The target is the zinc-dependent sulfurtransferase SufU.

Target sequence: MDELYREQILEHYKRPHNWGEMEAPDLEAEDHNPLCGDQLKVMLRVSDDGTIEDVRFAGHGCAISQAAASLSSDEVKGMKVDDLLRLDRAFVLDLLGIDISATRMKCALLTLKVLKSAGLGHTADWESETPASEAEARP

Starting minibinder sequence: GRYKSPDELFDAMTEIFEAFVRAEGRELEAVRDRLRRMLDEYIAELDPNSEADRMAAMEARNMFELLVDLMENYVREANQ

Backbone model:
């Protein structure tokens, strides 16, 4: 069982899924881990009903962050953007499937951080352009 | 140099990782040191002023760190 997860991580690092730039994404977010210089960007194509139709990750840094982004990208296709805000660390850690050391935890969780930031970007853009409900603007 | 690309280095390092698993995770530190030497020798032949070589060096470091992480994971789980 554990051998399968290690093999999957190697595969997704070497041939990452949904990797590269997206022209004119509907949503995007970028963040970094200042301790090791990891940098990760997510770019989303979103339908009118809020469904994620396409996702791209780009960046550089440790292999765990790249593998986590690649594994996550296959799962977030078809989600609603609003559901990104409900993701927690179990989403990413269960995809990796192995025990992640304390040293690599920030690498593994960078994917979660940028996905949630992209989801908040949807809310933030609405907030900055349309102050229609002040009670809604402060989650 | 001995390796023409990060992919060639990674394949060679992966063979060493697989041998480490076949040896039931024995001698983690010696295997890590061997992988470190392979990495250092590869990087030493690269031109730090070349963007392509800086990217190759970063990729090689990432591959080394991943394999070390997976070796450490193997040892922790084999001891359970």
């Amino acid at each position: 069982m554990d051998e399968l997860y290690r093999e999957q991580i190697l595969e997704h690092y070497k041939r990452p899924h949904n990797w590269g730039e997206m022209e004119a994404p509907d949503l995007e977010a970028e963040d970094h881990n200042p301790l090791c210089g990891d940098q990760l960007k997510v770019m989303l194509r979103v339908s009118d009903d809020g469904t994620i139709e396409d996702v791209r990750f780009a960046g550089h840094g440790c292999a765990i962050s790249q593998a986590a982004a690649s594994l996550s990208s296959d799962e977030v296709k078809g989600m609603k953007v609003d559901d990104l805000l409900r993701l927690d660390r179990a989403f990413v850690l269960d995809l990796l499937g192995i025990d992640i050391s304390a040293t690599r935890m920030k690498c593994a969780l960078l994917t979660l951080k940028v996905l949630k930031s992209a989801g908040l970007g949807h809310t933030a853009d609405w907030e900055s352009e349309t102050p229609a409900s002040e009670a809604e603007a402060r989650p | 140099g001995r390796y023409k690309s990060p992919d060639e280095l990674f394949d060679a390092m992966t063979e060493i990782f697989e041998a480490f698993v076949r040896a039931e995770g024995r001698e983690l530190e010696a295997v890590r040191d061997r992988l470190r030497r392979m990495l250092d020798e590869y990087i030493a032949e690269l031109d730090p002023n070349s963007e392509a070589d800086r990217m190759a060096a970063m990729e090689a470091r990432n591959m080394f760190e991943l394999l070390v992480d997976l070796m450490e994971n193997y040892v922790r789980e084999a001891n359970q």

All structures and binding outcomes described here are computed predictions, not measurements.

Q: What do N62D, E65K and R76K do to the starting binder?

A: Predicted affinity falls sharply. In the parent sequence, N62 hydrogen bonds to the backbone of target G61, while E65 and R76 form salt bridges with target R104 and D99, respectively. The variant has no reliable pose. Lysine near target R104 could be repelled, but no mutation is isolated here.

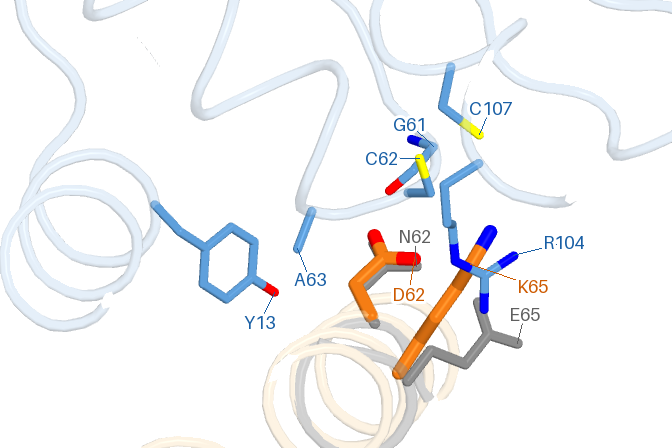
N62D and E65K laid onto the parent pose, with old side chains gray, new ones orange, and target Y13, G61 and R104 among the residues in blue. These views use one predicted model apiece and draw its polar contacts as dashes; the description keeps to bonds found in a majority of the models.

Q: How does E18R fare?

A: It is computed to be strongly favorable. On the binder's first helix, E18 has no lasting partner, whereas R18 forms a salt bridge with target E7, so complementary charge is the likely benefit. Binder F17, V21 and L66 also gain contacts with target R6, E3 and I64, respectively, though binder M58 leaves target H60. This design becomes the parent sequence.

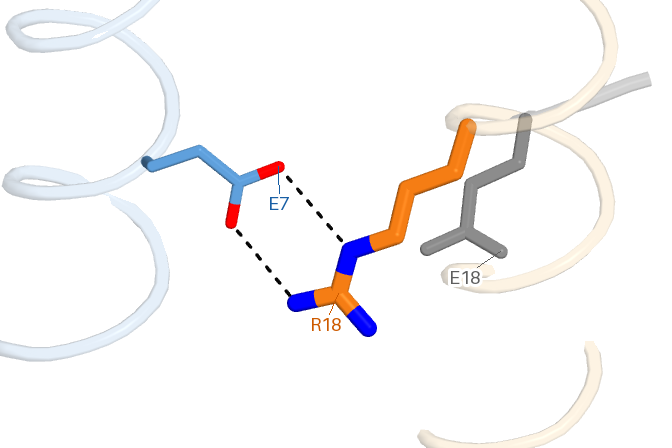
E18R beside target E7.

Q: What about E65Y, L67K and N73E together?

A: They are predicted to destabilize the complex greatly. In the parent sequence, E65 pairs with target R104, L67 grazes target L10, and N73 hydrogen bonds to target R6 while resting against target I98. The variant cannot be placed with confidence, so the cause remains unclear.

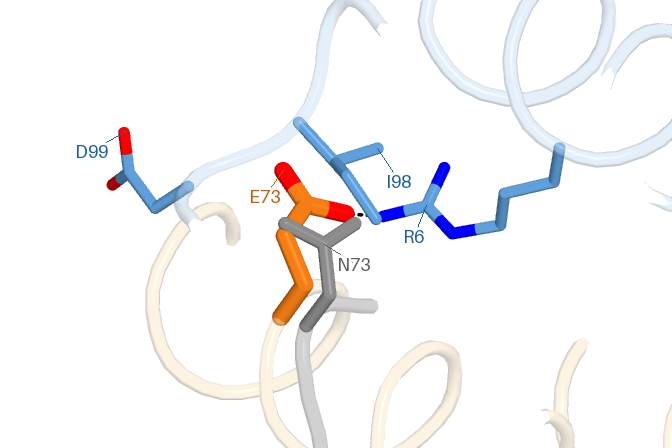
N73E with target R6, I98 and D99.

Q: What happens with E77L alone?

A: Predicted affinity falls steeply. Near the end of the binder's third helix, E77 forms a salt bridge with target R6; leucine instead lies against target D2. Binder V21 and L66 also lose their contacts with target E3 and I64. A hydrophobic side chain seems poorly suited to this charged patch.

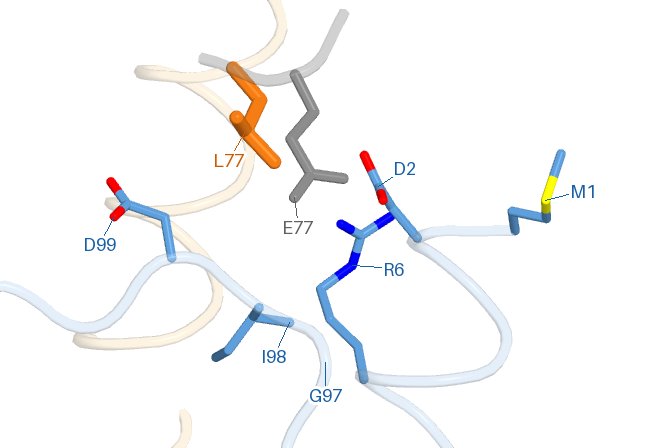
E77L with target residues including D2, R6 and D99.

Q: How does the complex respond to M63G?

A: The mutation is predicted to stabilize it. On the third helix, M63 leans against target Y13, while G63 hydrogen bonds to that tyrosine through its backbone. Glycine usually costs helix stability, but removing the side chain may let the tyrosine approach the main chain. M63G joins E18R in the parent sequence.

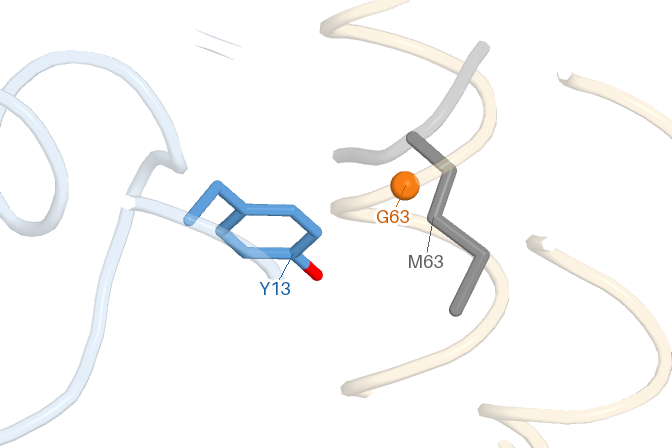
M63G beside target Y13.

Q: What follows from R18K, V21P and L66K?

A: The combination is computed to be highly unfavorable, and no dependable pose emerges. In the parent sequence, R18 pairs with target E7, V21 brushes target E3, and L66 nestles among target I9, L10, Y13, A63 and I64. Burying a lysine there is probably costly, and proline may distort the first helix, but their effects cannot be separated.

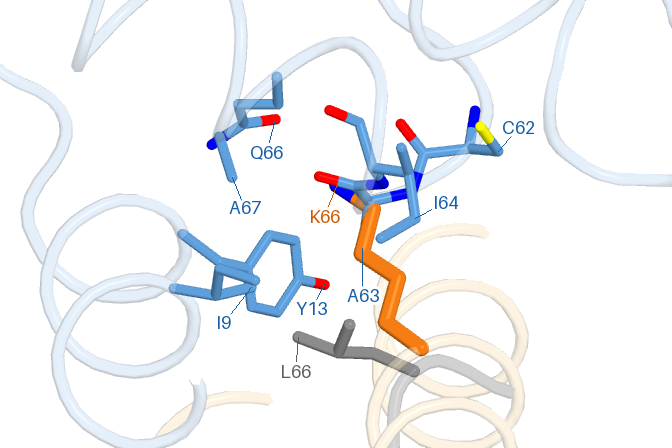
L66K laid onto the parent pose, with target residues including I9, Y13, A63 and I64.

Q: How do D11L, R18V and N73T compare with the parent sequence?

A: Predicted affinity falls a long way. The binder adopts a different pose, with L11 against target D88 and V18 against target L85 and R86. The salt bridges from D11 and R18 to target K14 and E7 are gone, and T73 keeps none of N73's contacts with target R6, I98 and D99. Together, those interactions may help position the binder.

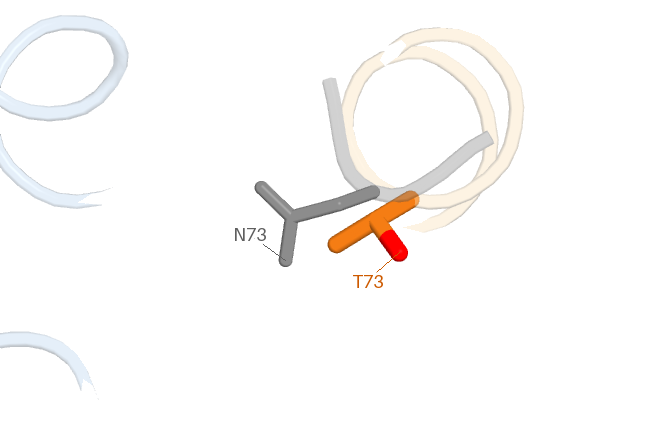
N73T, with the parent binder laid onto the variant's pose.

Q: What do D11K, V21E and N73Y bring?

A: This design is predicted to destabilize the complex severely. K11 loses the salt bridge to target K14. E21 gains one with target R6, but sits close to the acidic target residues E3 and E7. Y73 lies against target I98 and D99 without asparagine's hydrogen bonds. Both repulsion and lost polar contacts could contribute.

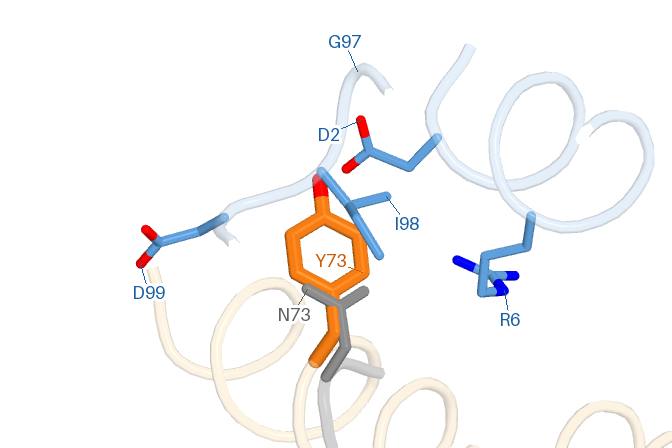
N73Y with target residues including R6, I98 and D99.

Q: What is the effect of D11G, Y74W and E77I?

A: Predicted affinity falls heavily. In the parent sequence, D11 pairs with target K14, Y74 rests on target R6, and E77 lies near target D2 and D99. Glycine cannot keep that salt bridge, and isoleucine recalls the hydrophobic E77L mutation, but without a trustworthy pose these explanations are tentative.

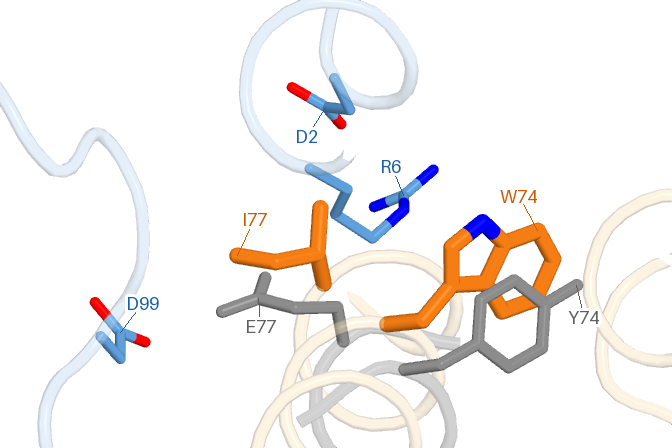
E77I and Y74W with target D2, R6 and D99.

Q: And D69R by itself?

A: This charge reversal is computed to be very unfavorable. D69, on the third helix, forms a salt bridge with target R104. R69 touches target I64 and R104, but places positive charge beside positive charge, the likely source of the penalty. Binder L66 also loses target I64, and binder N73 loses its hydrogen bond to the backbone of target D99.

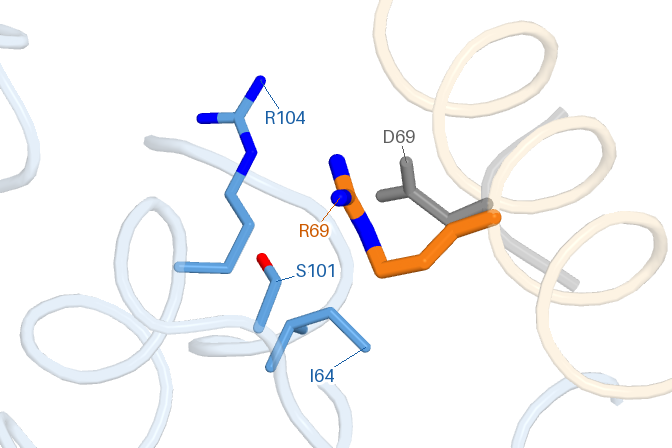
D69R with target I64, S101 and R104.

Q: What does N62D do on its own?

A: Predicted affinity falls markedly. N62 hydrogen bonds to the backbone of target G61, whereas D62 only skims target Y13, H60, G61 and A63. Asparagine's amide can donate a hydrogen bond and aspartate's carboxylate cannot, which may explain why this loop distinguishes such similar shapes.

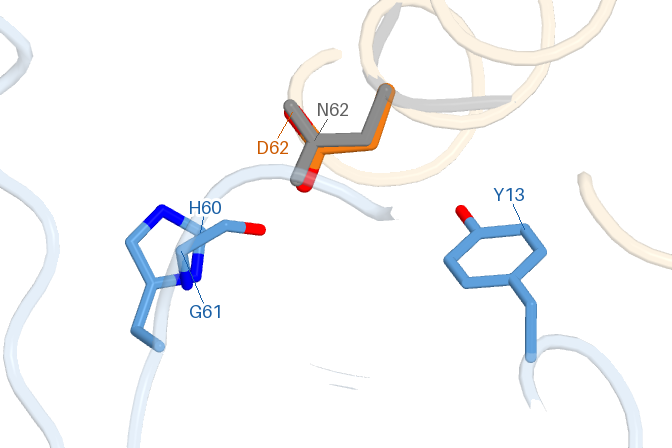
N62D with target Y13, H60 and G61.

Q: How do Y3F, F17Y and N73D fare as a set?

A: Predicted affinity is essentially unchanged, and the parent sequence stays. Binder position 3, in a loop, has no persistent target contact either way. Y17 keeps phenylalanine's contact with target L10 and adds hydrogen bonds to target E3 and R6. D73 forms a salt bridge with target R6, but trades a backbone hydrogen bond to target D99 for a close approach of like charges. Gains and losses may cancel.

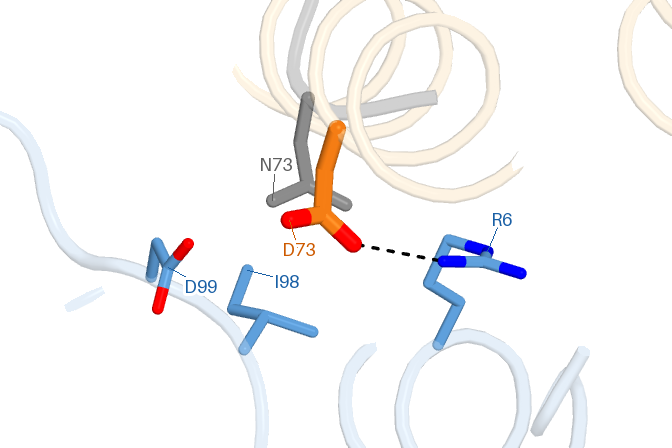
N73D with target R6, I98 and D99.

Q: What happens when N62D comes with L66F and D69N?

A: The set is predicted to destabilize the complex substantially. D62 shifts from target G61 to target C62 and A63, F66 keeps leucine's neighbors, and N69 loses the salt bridge to target R104. Since N62D alone already carries a large predicted penalty, this says little about phenylalanine at binder position 66.

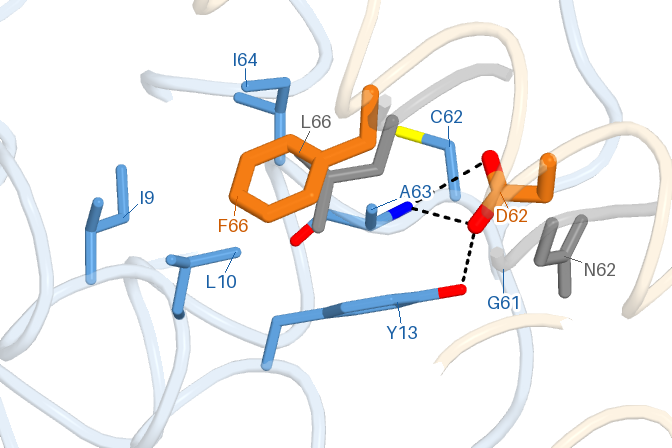
L66F and N62D with target residues including L10, Y13, C62 and A63.

Q: What about F17Y, E59R and E65Q?

A: Predicted affinity rises. Y17 again adds hydrogen bonds to target E3 and R6. On the third helix, R59 keeps E59's backbone hydrogen bond to target Y13, and now also lies against that residue and hydrogen bonds to its backbone and to target Q66. Q65 touches target R104 without the former salt bridge, and binder M55 meets target H60. The added contacts plausibly outweigh the lost charge pair, though no single mutation can take the credit. All three enter the parent sequence.

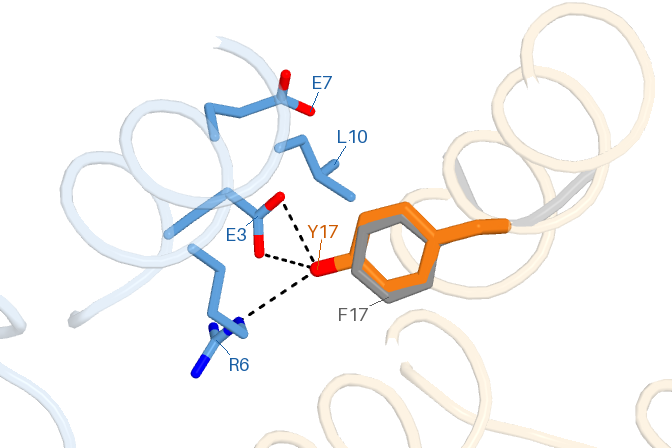
F17Y with target E3, R6, E7 and L10.

Q: How does V21Y compare?

A: It is computed to be unfavorable. V21 sits against target E3, while Y21 contacts and hydrogen bonds to target R6. Binder Y17 loses its hydrogen bonds to target E3 and R6, suggesting that the tyrosines compete for room. The bond from binder R59 to target Q66 also disappears.

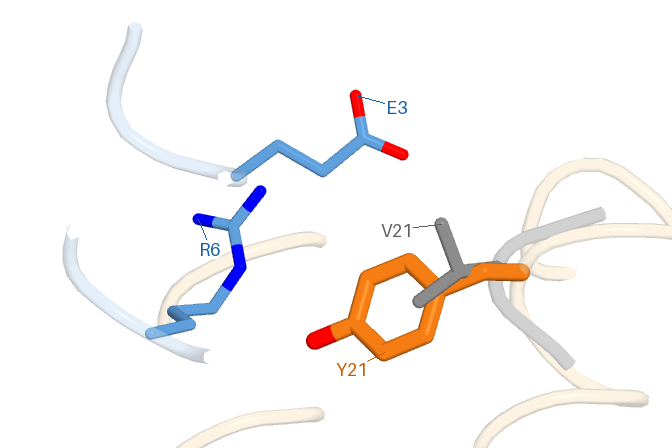
V21Y with target E3 and R6.

Q: What comes of N62D, Q65M and N73D?

A: Predicted affinity falls. D62 rests on target Y13 without the hydrogen bond to target G61, and M65 scarcely reaches target R104. D73 pairs with target R6 and keeps the backbone bond to target D99, but brings negative charge near that aspartate. N62D is a reasonable suspect, given its effect alone.

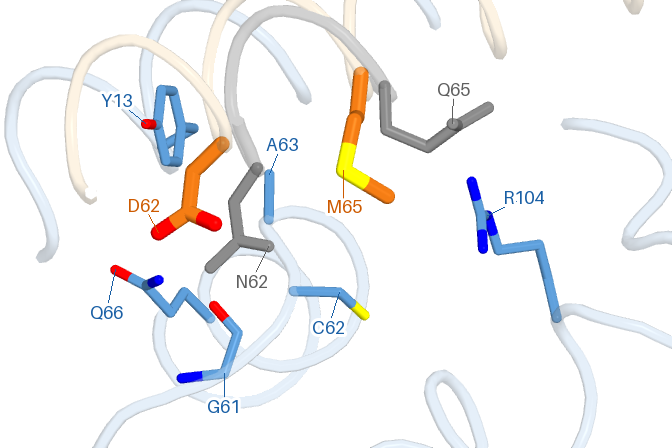
N62D and Q65M with target residues including Y13, G61 and R104.

Q: What does E77N change?

A: It is computed to be roughly neutral, so the parent sequence is kept. Here E77 sits near the like-charged target D2, while N77 hydrogen bonds to target D99. Binder R59 swaps its bond to target Q66 for one to the backbone of target K14, and binder M55 leaves target H60. Alongside E77L, made in an earlier parent sequence, this suggests polarity matters more here than charge.

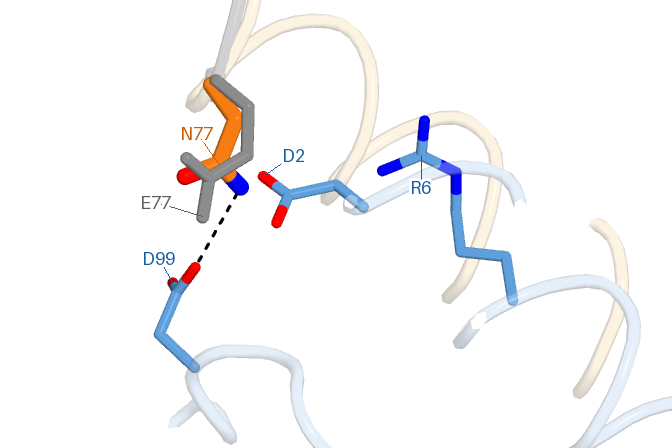
E77N with target D2, R6 and D99.

The best design overall carries F17Y, E18R, E59R, M63G and E65Q. Its interface is modelled with confidence, and its predicted affinity is far above that of the starting binder.

Final sequence: GRYKSPDELFDAMTEIYRAFVRAEGRELEAVRDRLRRMLDEYIAELDPNSEADRMAAMRARNGFQLLVDLMENYVREANQ

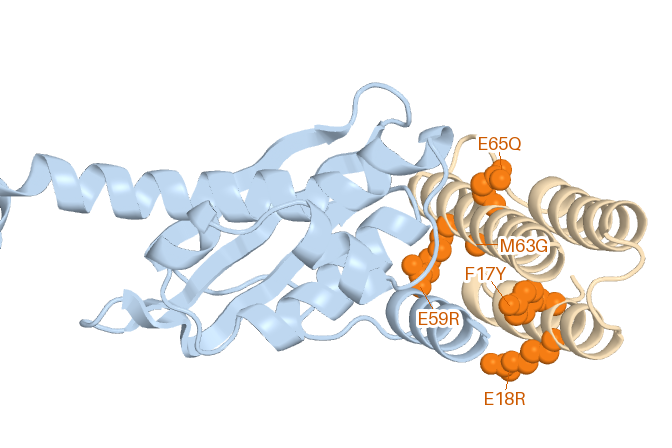
The whole final complex, with the target pale blue, the binder pale orange, and side chains that differ from the start as orange spheres.

Against SufU, the predictions favor a hydrophobic center bordered by well-matched polar groups. Binder F10, L66, L67 and L70 cover the surface around target L10, while G63 appears to leave room for target Y13. Around them, the clearest preferences are binder R18 opposite target E7, an acidic D69 opposite target R104, and the amide of N62 at the backbone of target G61. Support for binder D11 near target K14, Y17 near target E3 and R6, R59 near target Y13, and Q65 and N73 along the third helix comes only from combined mutations.

The predictions argue against aspartate at binder position 62, positive charge at 69, a bulky ring at 21 and a hydrophobic side chain at 77, where a neutral amide is tolerated. Less certainly, they also favor keeping charge away from binder position 66 and proline out of the first helix.